Scientist: The target is an AraC-type arabinose-binding/dimerisation domain-containing protein from Actinomycetota.

Target sequence: MGFTNKSTAETQDFGLAVDRSADLDDITVNFVSIRETHSLKDALAGLPNGQCACPHWGYVLAGTLTVDYGDREESYGPGDAFYMTPGHVPTAEAGSEFVQFSPKDQLAATVAAIQAHMQQLQQA

Starting minibinder sequence: SMARIIRRIRRLIRKINRVFTKLMQTPRSDRRRRARLSRRYLRLARQLRRAIRALKRLDPNGPKVKKYEAIYRFQHSALFFYAFQ

This is the structural model for those sequences.
């Protein structure tokens, strides 16, 4: 299937955010609604340089998505289309709404790396 | 006692890790199971935060408090990162 919609995608409510997702072939689409301002800095702490390597392409519908690359920062607001290149640490403001497109396997690899770090912390 | 609080903190960290592993293994199409696991994760994370606050009252600048606060921030944020899937 070559399209998806926020109303038909698989919804998961994580409290601080709601994710509505679907796979379009080898691309994962996430429609994200942010309830509380949150940075992914802590989730990424165990990754190389504390950064996410998975690229995202997307569009901001509402609010603000701020991205720290270490040497620079970018902010995306309503109506911005973005390419979030590898090496990013995003922060989303409460009330933000955005859609992003990610290579399925690279997104899964990032999640797997977070899981590995979580298990490593148990042993410390 | 401090030792009892530390044991509870360590147990909660392990439980949260197990729930995260189960979430990673649960297909997105199994909405009910993923919702149950997410709610359990959040309940456990709240219990962990409370236990760390109790330890902090006893040893506010201790290295174990700092360590467990960093683990809590990671585990809490990890669920939120999972929302980008």
């Amino acid at each position: 299937m070559g399209f998806t919609n926020k109303s038909t995608a698989e919804t998961q409510d994580f409290g601080l955010a709601v994710d509505r997702s679907a796979d379009l072939d080898d691309i994962t689409v996430n429609f994200v609604s942010i309830r509380e301002t949150h940075s992914l800095k802590d989730a990424l702490a165990g990754l190389p340089n504390g950064q996410c390597a998975c690229p995202h392409w997307g569009y901001v519908l509402a609010g603000t998505l701020t991205v720290d690359y270490g040497d620079r920062e970018e902010s995306y607001g309503p109506g911005d289309a973005f390419y979030m290149t590898p090496g990013h640490v995003p922060t989303a403001e409460a009330g933000s709404e955005f859609v992003q497109f990610s290579p399925k396997d690279q997104l899964a690899a990032t999640v797997a790396a977070i899981q590995a770090h979580m298990q490593q912390l148990q042993q410390a | 006692s401090m030792a009892r609080i530390i044991r509870r903190i360590r147990r909660l960290i392990r439980k949260i890790n197990r729930v995260f592993t189960k979430l990673m293994q649960t297909p997105r199409s199994d909405r009910r199971r993923r919702a149950r696991l997410s709610r359990r994760y959040l309940r456990l994370a709240r219990q962990l935060r409370r236990a760390i606050r109790a330890l902090k009252r006893l040893d506010p600048n201790g290295p174990k408090v700092k360590k467990y606060e960093a683990i809590y921030r990671f585990q809490h944020s990890a669920l939120f990162f999972y929302a980008f899937q």

Colleague: Every structure and outcome we discuss is a computed prediction, not a measurement.

Scientist: The first variant changes binder Ile13 to Val and Phe84 to His. Ile13, in helix 1, has no stable target contact, while Phe84, in the tail, rests against target Val32, Leu40 and Phe98. Is it correct to say that this variant outperforms the starting design?

Colleague: No, it is predicted to underperform, so the start remains our working design. The binder sits differently, with Val13 touching target Gln122 and His84 finding no steady partner. A polar ring may suit that hydrophobic patch poorly, but the effects of the two substitutions cannot be separated.

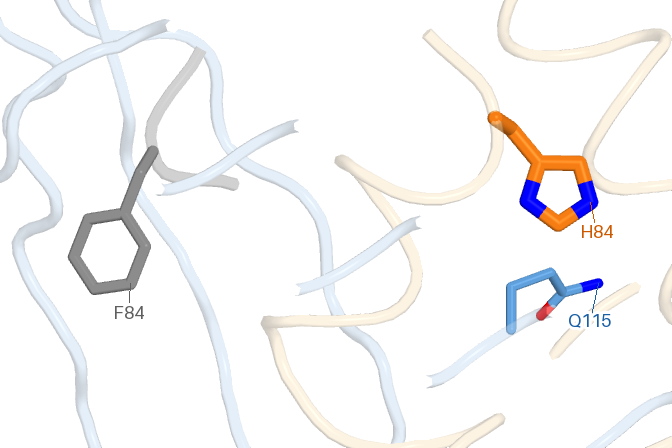
Phe84 to His near target Gln115, with the old binder laid onto the new pose, the old side chain gray, the new one orange and the target's residues blue. Only one of the repeated predictions is pictured each time, with dashes for its possible hydrogen bonds; the text goes by what most predictions agree on, which may be fewer bonds.

Scientist: Binder Arg34, in helix 2, lies against target Gln12 and hydrogen bonds to it. Should I prioritize Arg34 to Thr when choosing which binders to make?

Colleague: There is no particular reason to; predicted binding is about the same, and the working design stays. Thr34 loses the hydrogen bond but touches target Gln12 and Phe14, while binder Arg28 moves its salt bridge from target Asp23 to Asp19. The gains and losses may cancel.

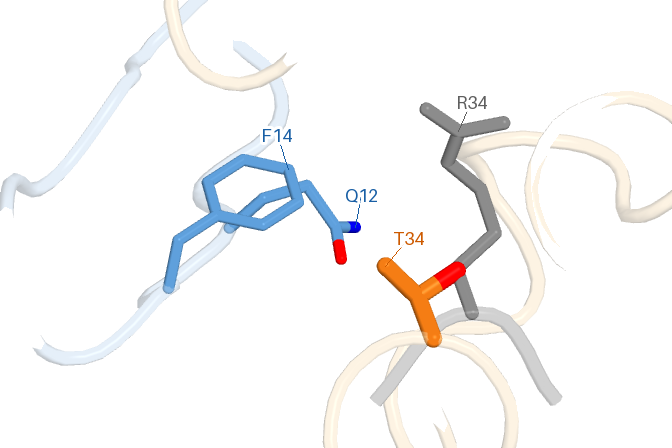
Arg34 to Thr, with target Gln12 and Phe14.

Scientist: In helix 3, binder Arg73 forms a salt bridge with target Asp42. How does Arg73 to His alter the way the binder recognises the target?

Colleague: Predicted recognition worsens, so Arg stays. His73 still touches target Asp42, but the salt bridge is gone. Histidine is shorter and mostly uncharged, which probably makes it a poorer partner for the carboxylate.

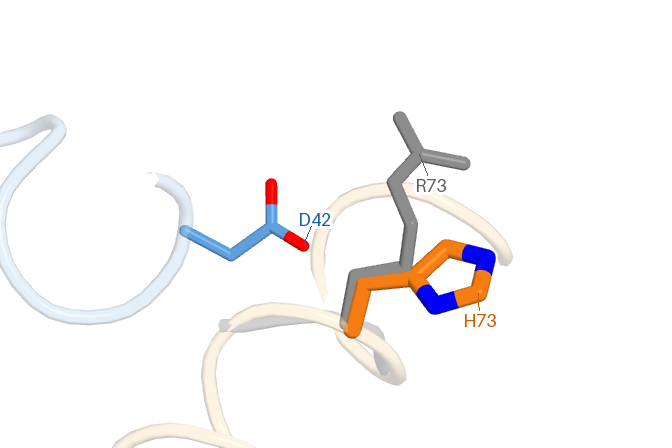
Arg73 to His, beside target Asp42.

Scientist: Binder Phe20, in helix 1, lies across Ile114, Gln115 and Met118 on a target helix. Does the Phe20 to Met variant outperform the working design?

Colleague: No, it is predicted to do far worse and is set aside. The binder can no longer be placed reliably, so there are no new contacts to describe. Methionine is hydrophobic too, which suggests that the ring's broad, rigid shape matters here.

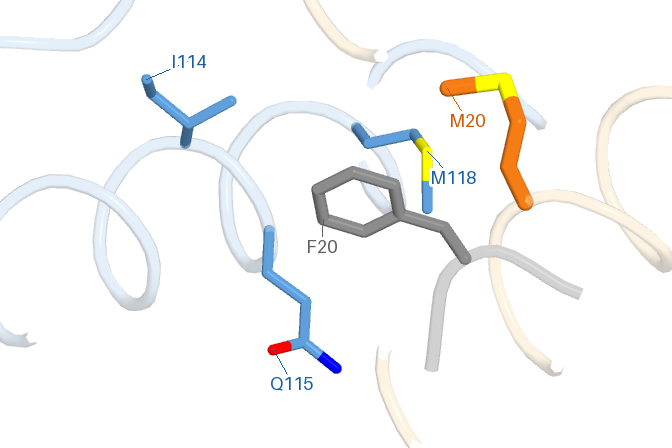
Phe20 to Met, with target Ile114, Gln115 and Met118.

Scientist: Binder Gln75, in helix 3, only grazes target Met118. Should I prioritize Gln75 to Glu?

Colleague: No, keep Gln; predicted binding falls sharply, and the binder's position becomes uncertain. So slight a contact does not explain the loss. One possibility is that a negative charge is costly beside the hydrophobic face of the target helix.

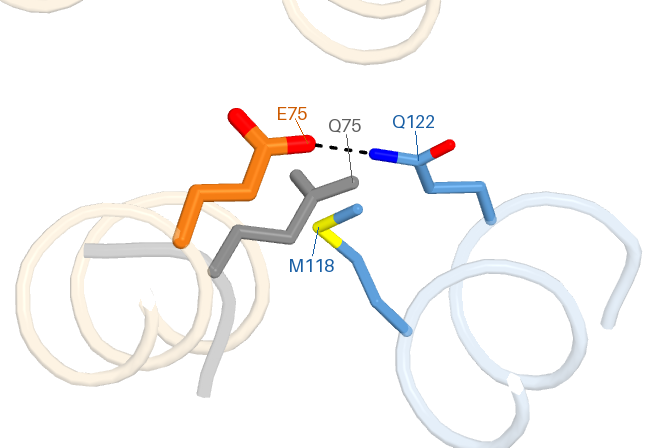
Gln75 to Glu, near target Met118 and Gln122.

Scientist: Binder Phe80, in helix 3, nestles among target Leu16, Ala17, Ile34, His38 and Leu40. What does Phe80 to Asp do to recognition?

Colleague: It worsens in the prediction, and Phe is retained. Of those target residues, Asp80 reaches only Leu16 and His38. A short, charged side chain probably covers this largely nonpolar surface poorly and pays a penalty for shedding water.

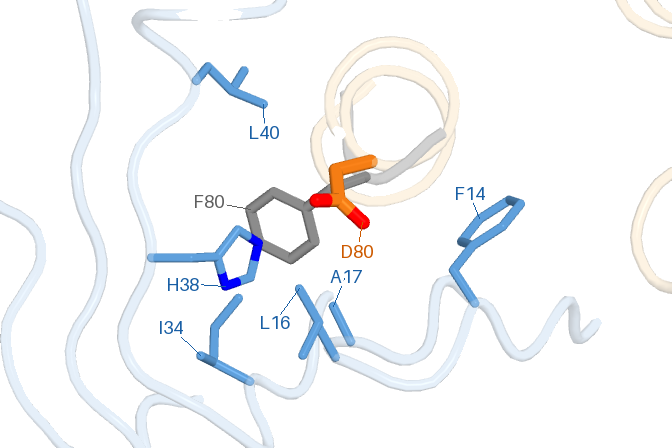
Phe80 to Asp, among target Phe14, Leu16, Ala17, Ile34, His38 and Leu40.

Scientist: Binder His76, also in helix 3, leans on target Leu16. Is it correct that His76 to Lys beats the working design?

Colleague: No, predicted performance is on par, so His stays. Lys76 also touches target Leu16, and its hydrocarbon stem can plausibly stand in for the ring.

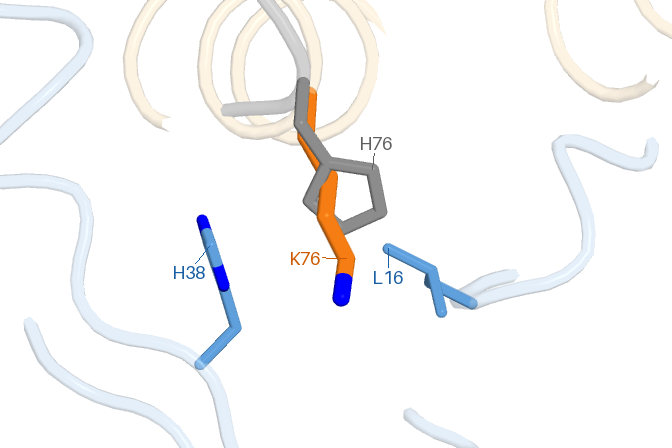
His76 to Lys, with target Leu16 and His38.

Scientist: Near the end of helix 3, binder Tyr82 contacts target Phe14 and Val111. Does Tyr82 to Ala deserve priority?

Colleague: Not particularly; computed binding is essentially unchanged, and the substitution is not adopted. Ala82 loses both contacts and merely brushes target Asp19. The tyrosine ring apparently contributes little overall.

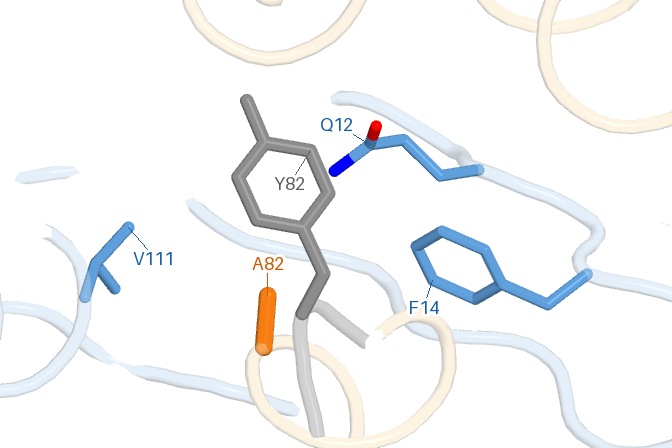
Tyr82 to Ala, with target Gln12, Phe14 and Val111.

Scientist: Binder Asn17, in helix 1, hydrogen bonds to target Gln122 and the backbone of Met118. Binder Phe74, in helix 3, touches target Ala43, Ile114, His117, Met118 and Leu121. How do Asn17 to Ala and Phe74 to Ala together alter recognition?

Colleague: Modelled recognition worsens, and neither is kept. Ala17 touches target Gln122 without the hydrogen bonds, and Ala74 hardly reaches the target. Lost aromatic packing, lost hydrogen bonding or both could be responsible.

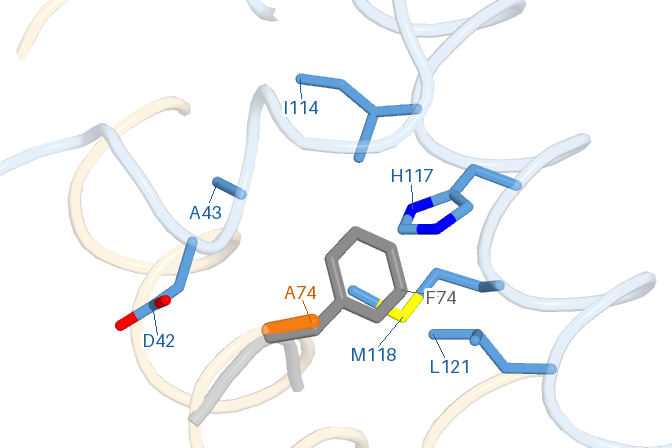
Phe74 to Ala, among target Asp42, Ala43, Ile114, His117, Met118 and Leu121.

Scientist: Back to binder Tyr82, against target Phe14 and Val111. Does Tyr82 to Leu outperform the working design?

Colleague: Yes, it is predicted to, and it becomes the new working design. Leu82 keeps the contact with target Phe14, which binder Leu23 now shares. Binder Arg28 gains a salt bridge to target Glu10 and a backbone hydrogen bond to Gln12, although helix 1 loses some contacts with the target helix. Since alanine makes little difference, leucine may offer useful packing without tyrosine's bulk.

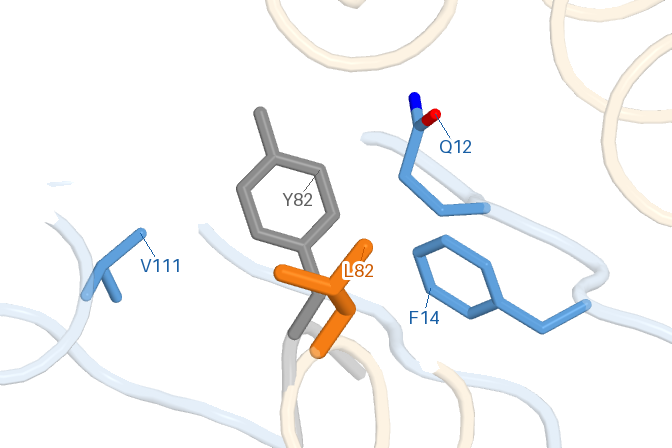
Tyr82 to Leu, with target Gln12, Phe14 and Val111.

Scientist: Binder Phe80 now sits against target Leu16, Glu36 and His38. Should I prioritize Phe80 to Leu?

Colleague: No, expected binding falls, so Phe stays. Leu80 retains target Leu16 and His38 but loses Glu36. With both Asp and Leu faring worse, this site seems to prefer a large aromatic ring, and hydrophobicity alone appears insufficient.

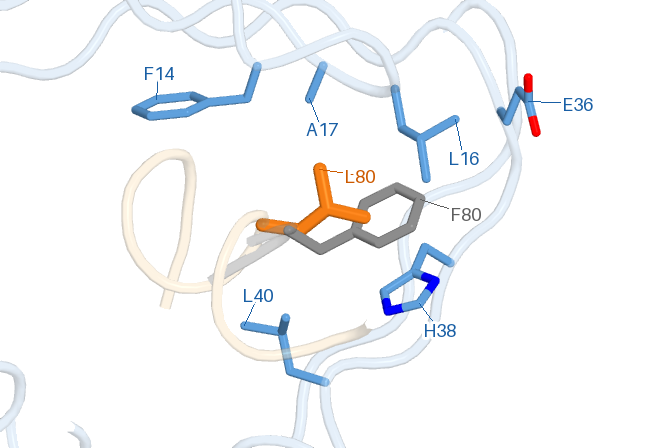
Phe80 to Leu, among target Phe14, Leu16, Ala17, Glu36, His38 and Leu40.

Scientist: Its helix 3 neighbour, Phe81, presses against target Leu40, Leu44, Thr110, Val111 and Ile114. How does Phe81 to Ala change recognition?

Colleague: Predicted recognition improves, and Ala81 joins Leu82 in the working design. Alanine only skims target Leu40, Ala43 and Ile114, so its own contacts do not explain the gain. In the binder's tail, however, Phe84 gains target Val32 while losing a backbone hydrogen bond to Gln100. Binder Gln85 gains target Cys52 and a backbone hydrogen bond to His88. Removing the ring may let the tail settle more comfortably.

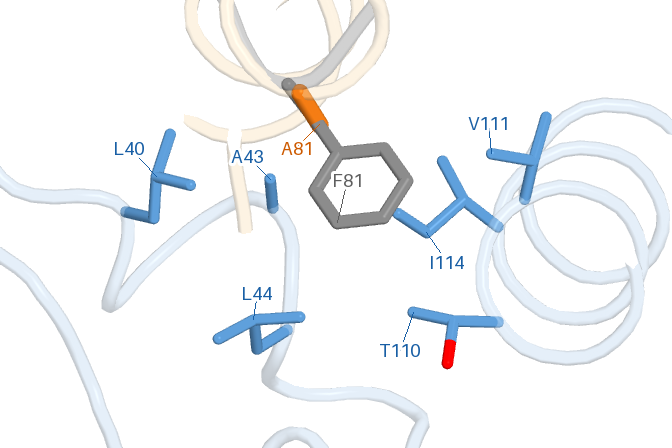
Phe81 to Ala, among target Leu40, Ala43, Leu44, Thr110, Val111 and Ile114.

Scientist: Binder Arg31, in helix 2, now makes only glancing contact with target Thr11 and Gln12. Is it correct to say that Arg31 to Ser outperforms the working design?

Colleague: No, the two are predicted to be on par, and Arg remains. Ser31 touches the same residues just as lightly, so probably neither side chain contributes much.

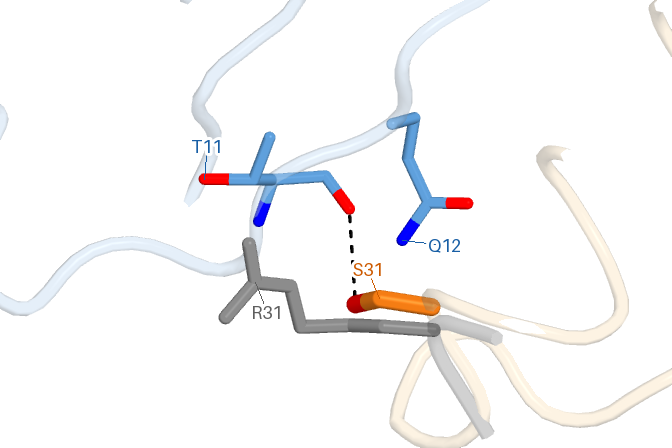
Arg31 to Ser, near target Thr11 and Gln12.

Scientist: Binder Asn17 now touches target Met118 and Gln122, hydrogen bonding to the Met118 backbone, and binder Arg34 still hydrogen bonds to target Gln12. Should I prioritize Asn17 to Val combined with Arg34 to Thr?

Colleague: Yes, predicted binding rises, and both enter the working design. Those hydrogen bonds disappear, but Val17 fits against target Met118, Gln119, Leu121 and Gln122, and Thr34 against target Gln12 and Phe14. Broader nonpolar packing may outweigh the lost bonds. Arg34 to Thr alone is neutral in the starting design, which hints at valine, but the background has changed, so the credit stays with the pair.

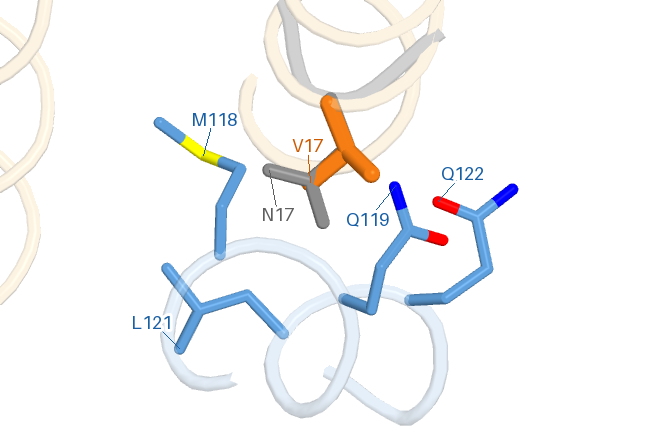
Asn17 to Val, with target Met118, Gln119, Leu121 and Gln122.

Scientist: The binder's terminal residue, Gln85, touches target Thr110 and makes a backbone hydrogen bond to His88. How does Gln85 to Ile affect recognition?

Colleague: Computed recognition is about the same, so Gln is kept. Ile85 contacts target Leu44, Cys52 and Thr110, and the backbone hydrogen bond moves to target His56. The added packing brings no clear benefit, perhaps because a chain end is mobile.

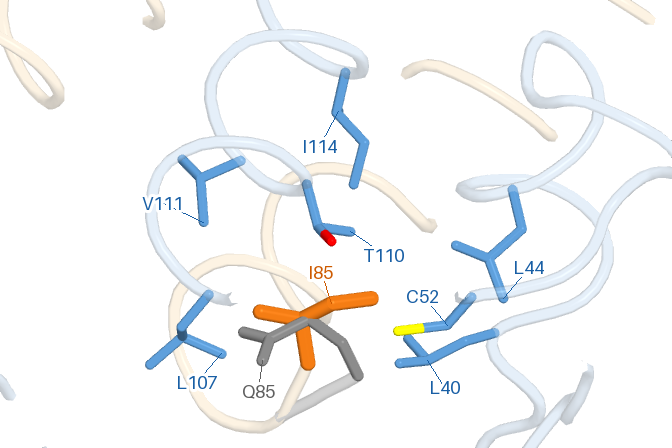
Gln85 to Ile, among target Leu40, Leu44, Cys52, Leu107, Thr110, Val111 and Ile114.

Scientist: Binder Ser29, in the loop after helix 1, scarcely reaches target Glu10. Does Ser29 to Gly outperform the working design?

Colleague: No, its predicted performance is level, and Ser stays. Gly29 likewise only grazes target Glu10, suggesting that the serine side chain does little at the interface.

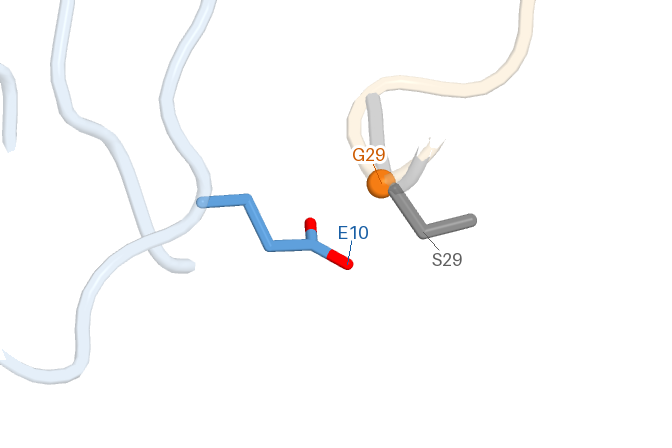
Ser29 to Gly, near target Glu10.

Scientist: Which design ranks highest overall?

Colleague: The one carrying Asn17 to Val, Arg34 to Thr, Phe81 to Ala and Tyr82 to Leu. It is predicted to bind far better than the start, with a confidently modelled interface.

Its sequence is: SMARIIRRIRRLIRKIVRVFTKLMQTPRSDRRRTARLSRRYLRLARQLRRAIRALKRLDPNGPKVKKYEAIYRFQHSALFALAFQ

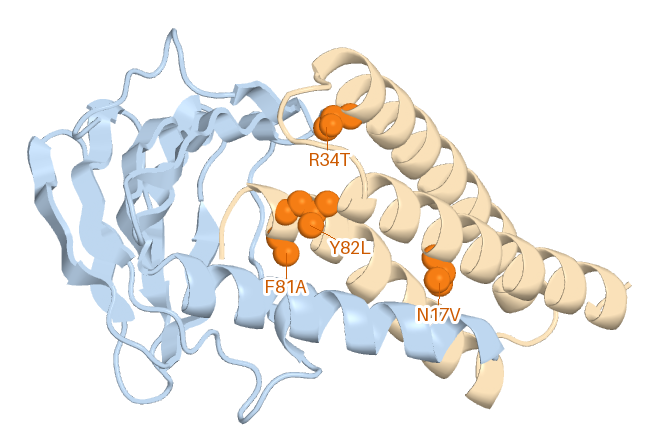
The whole final complex, with the target pale blue, the binder pale orange and the side chains that differ from the start as orange spheres.

Scientist: So what does this target want from a binder?

Colleague: The predictions favor hydrophobic cover for the target helix around Met118 and Leu121. The binder supplies it through aromatic Phe20 and Phe74 and compact Val17, although the evidence for positions 17 and 74 comes from paired substitutions. They also favor an aromatic ring at binder position 80, against target Leu16 and His38, and probably another at 84, against target Val32, Leu40 and Phe98. Among polar contacts, binder Arg73 supplies a positive charge for target Asp42.

Bigger is not always better. At binder position 82, beside target Phe14, Leu ranks above both Tyr and Ala, and at 81 Ala ranks above Phe despite touching less. Binder positions 29, 31, 76 and 85 tolerate the substitutions tried without gaining from them.

The predictions argue against an acid at binder position 75, Asp or Leu at 80, Met at 20, and giving up the salt bridge at 73. The largest predicted losses come from Phe20 to Met and Gln75 to Glu, so even conservative-looking substitutions deserve caution near target Met118.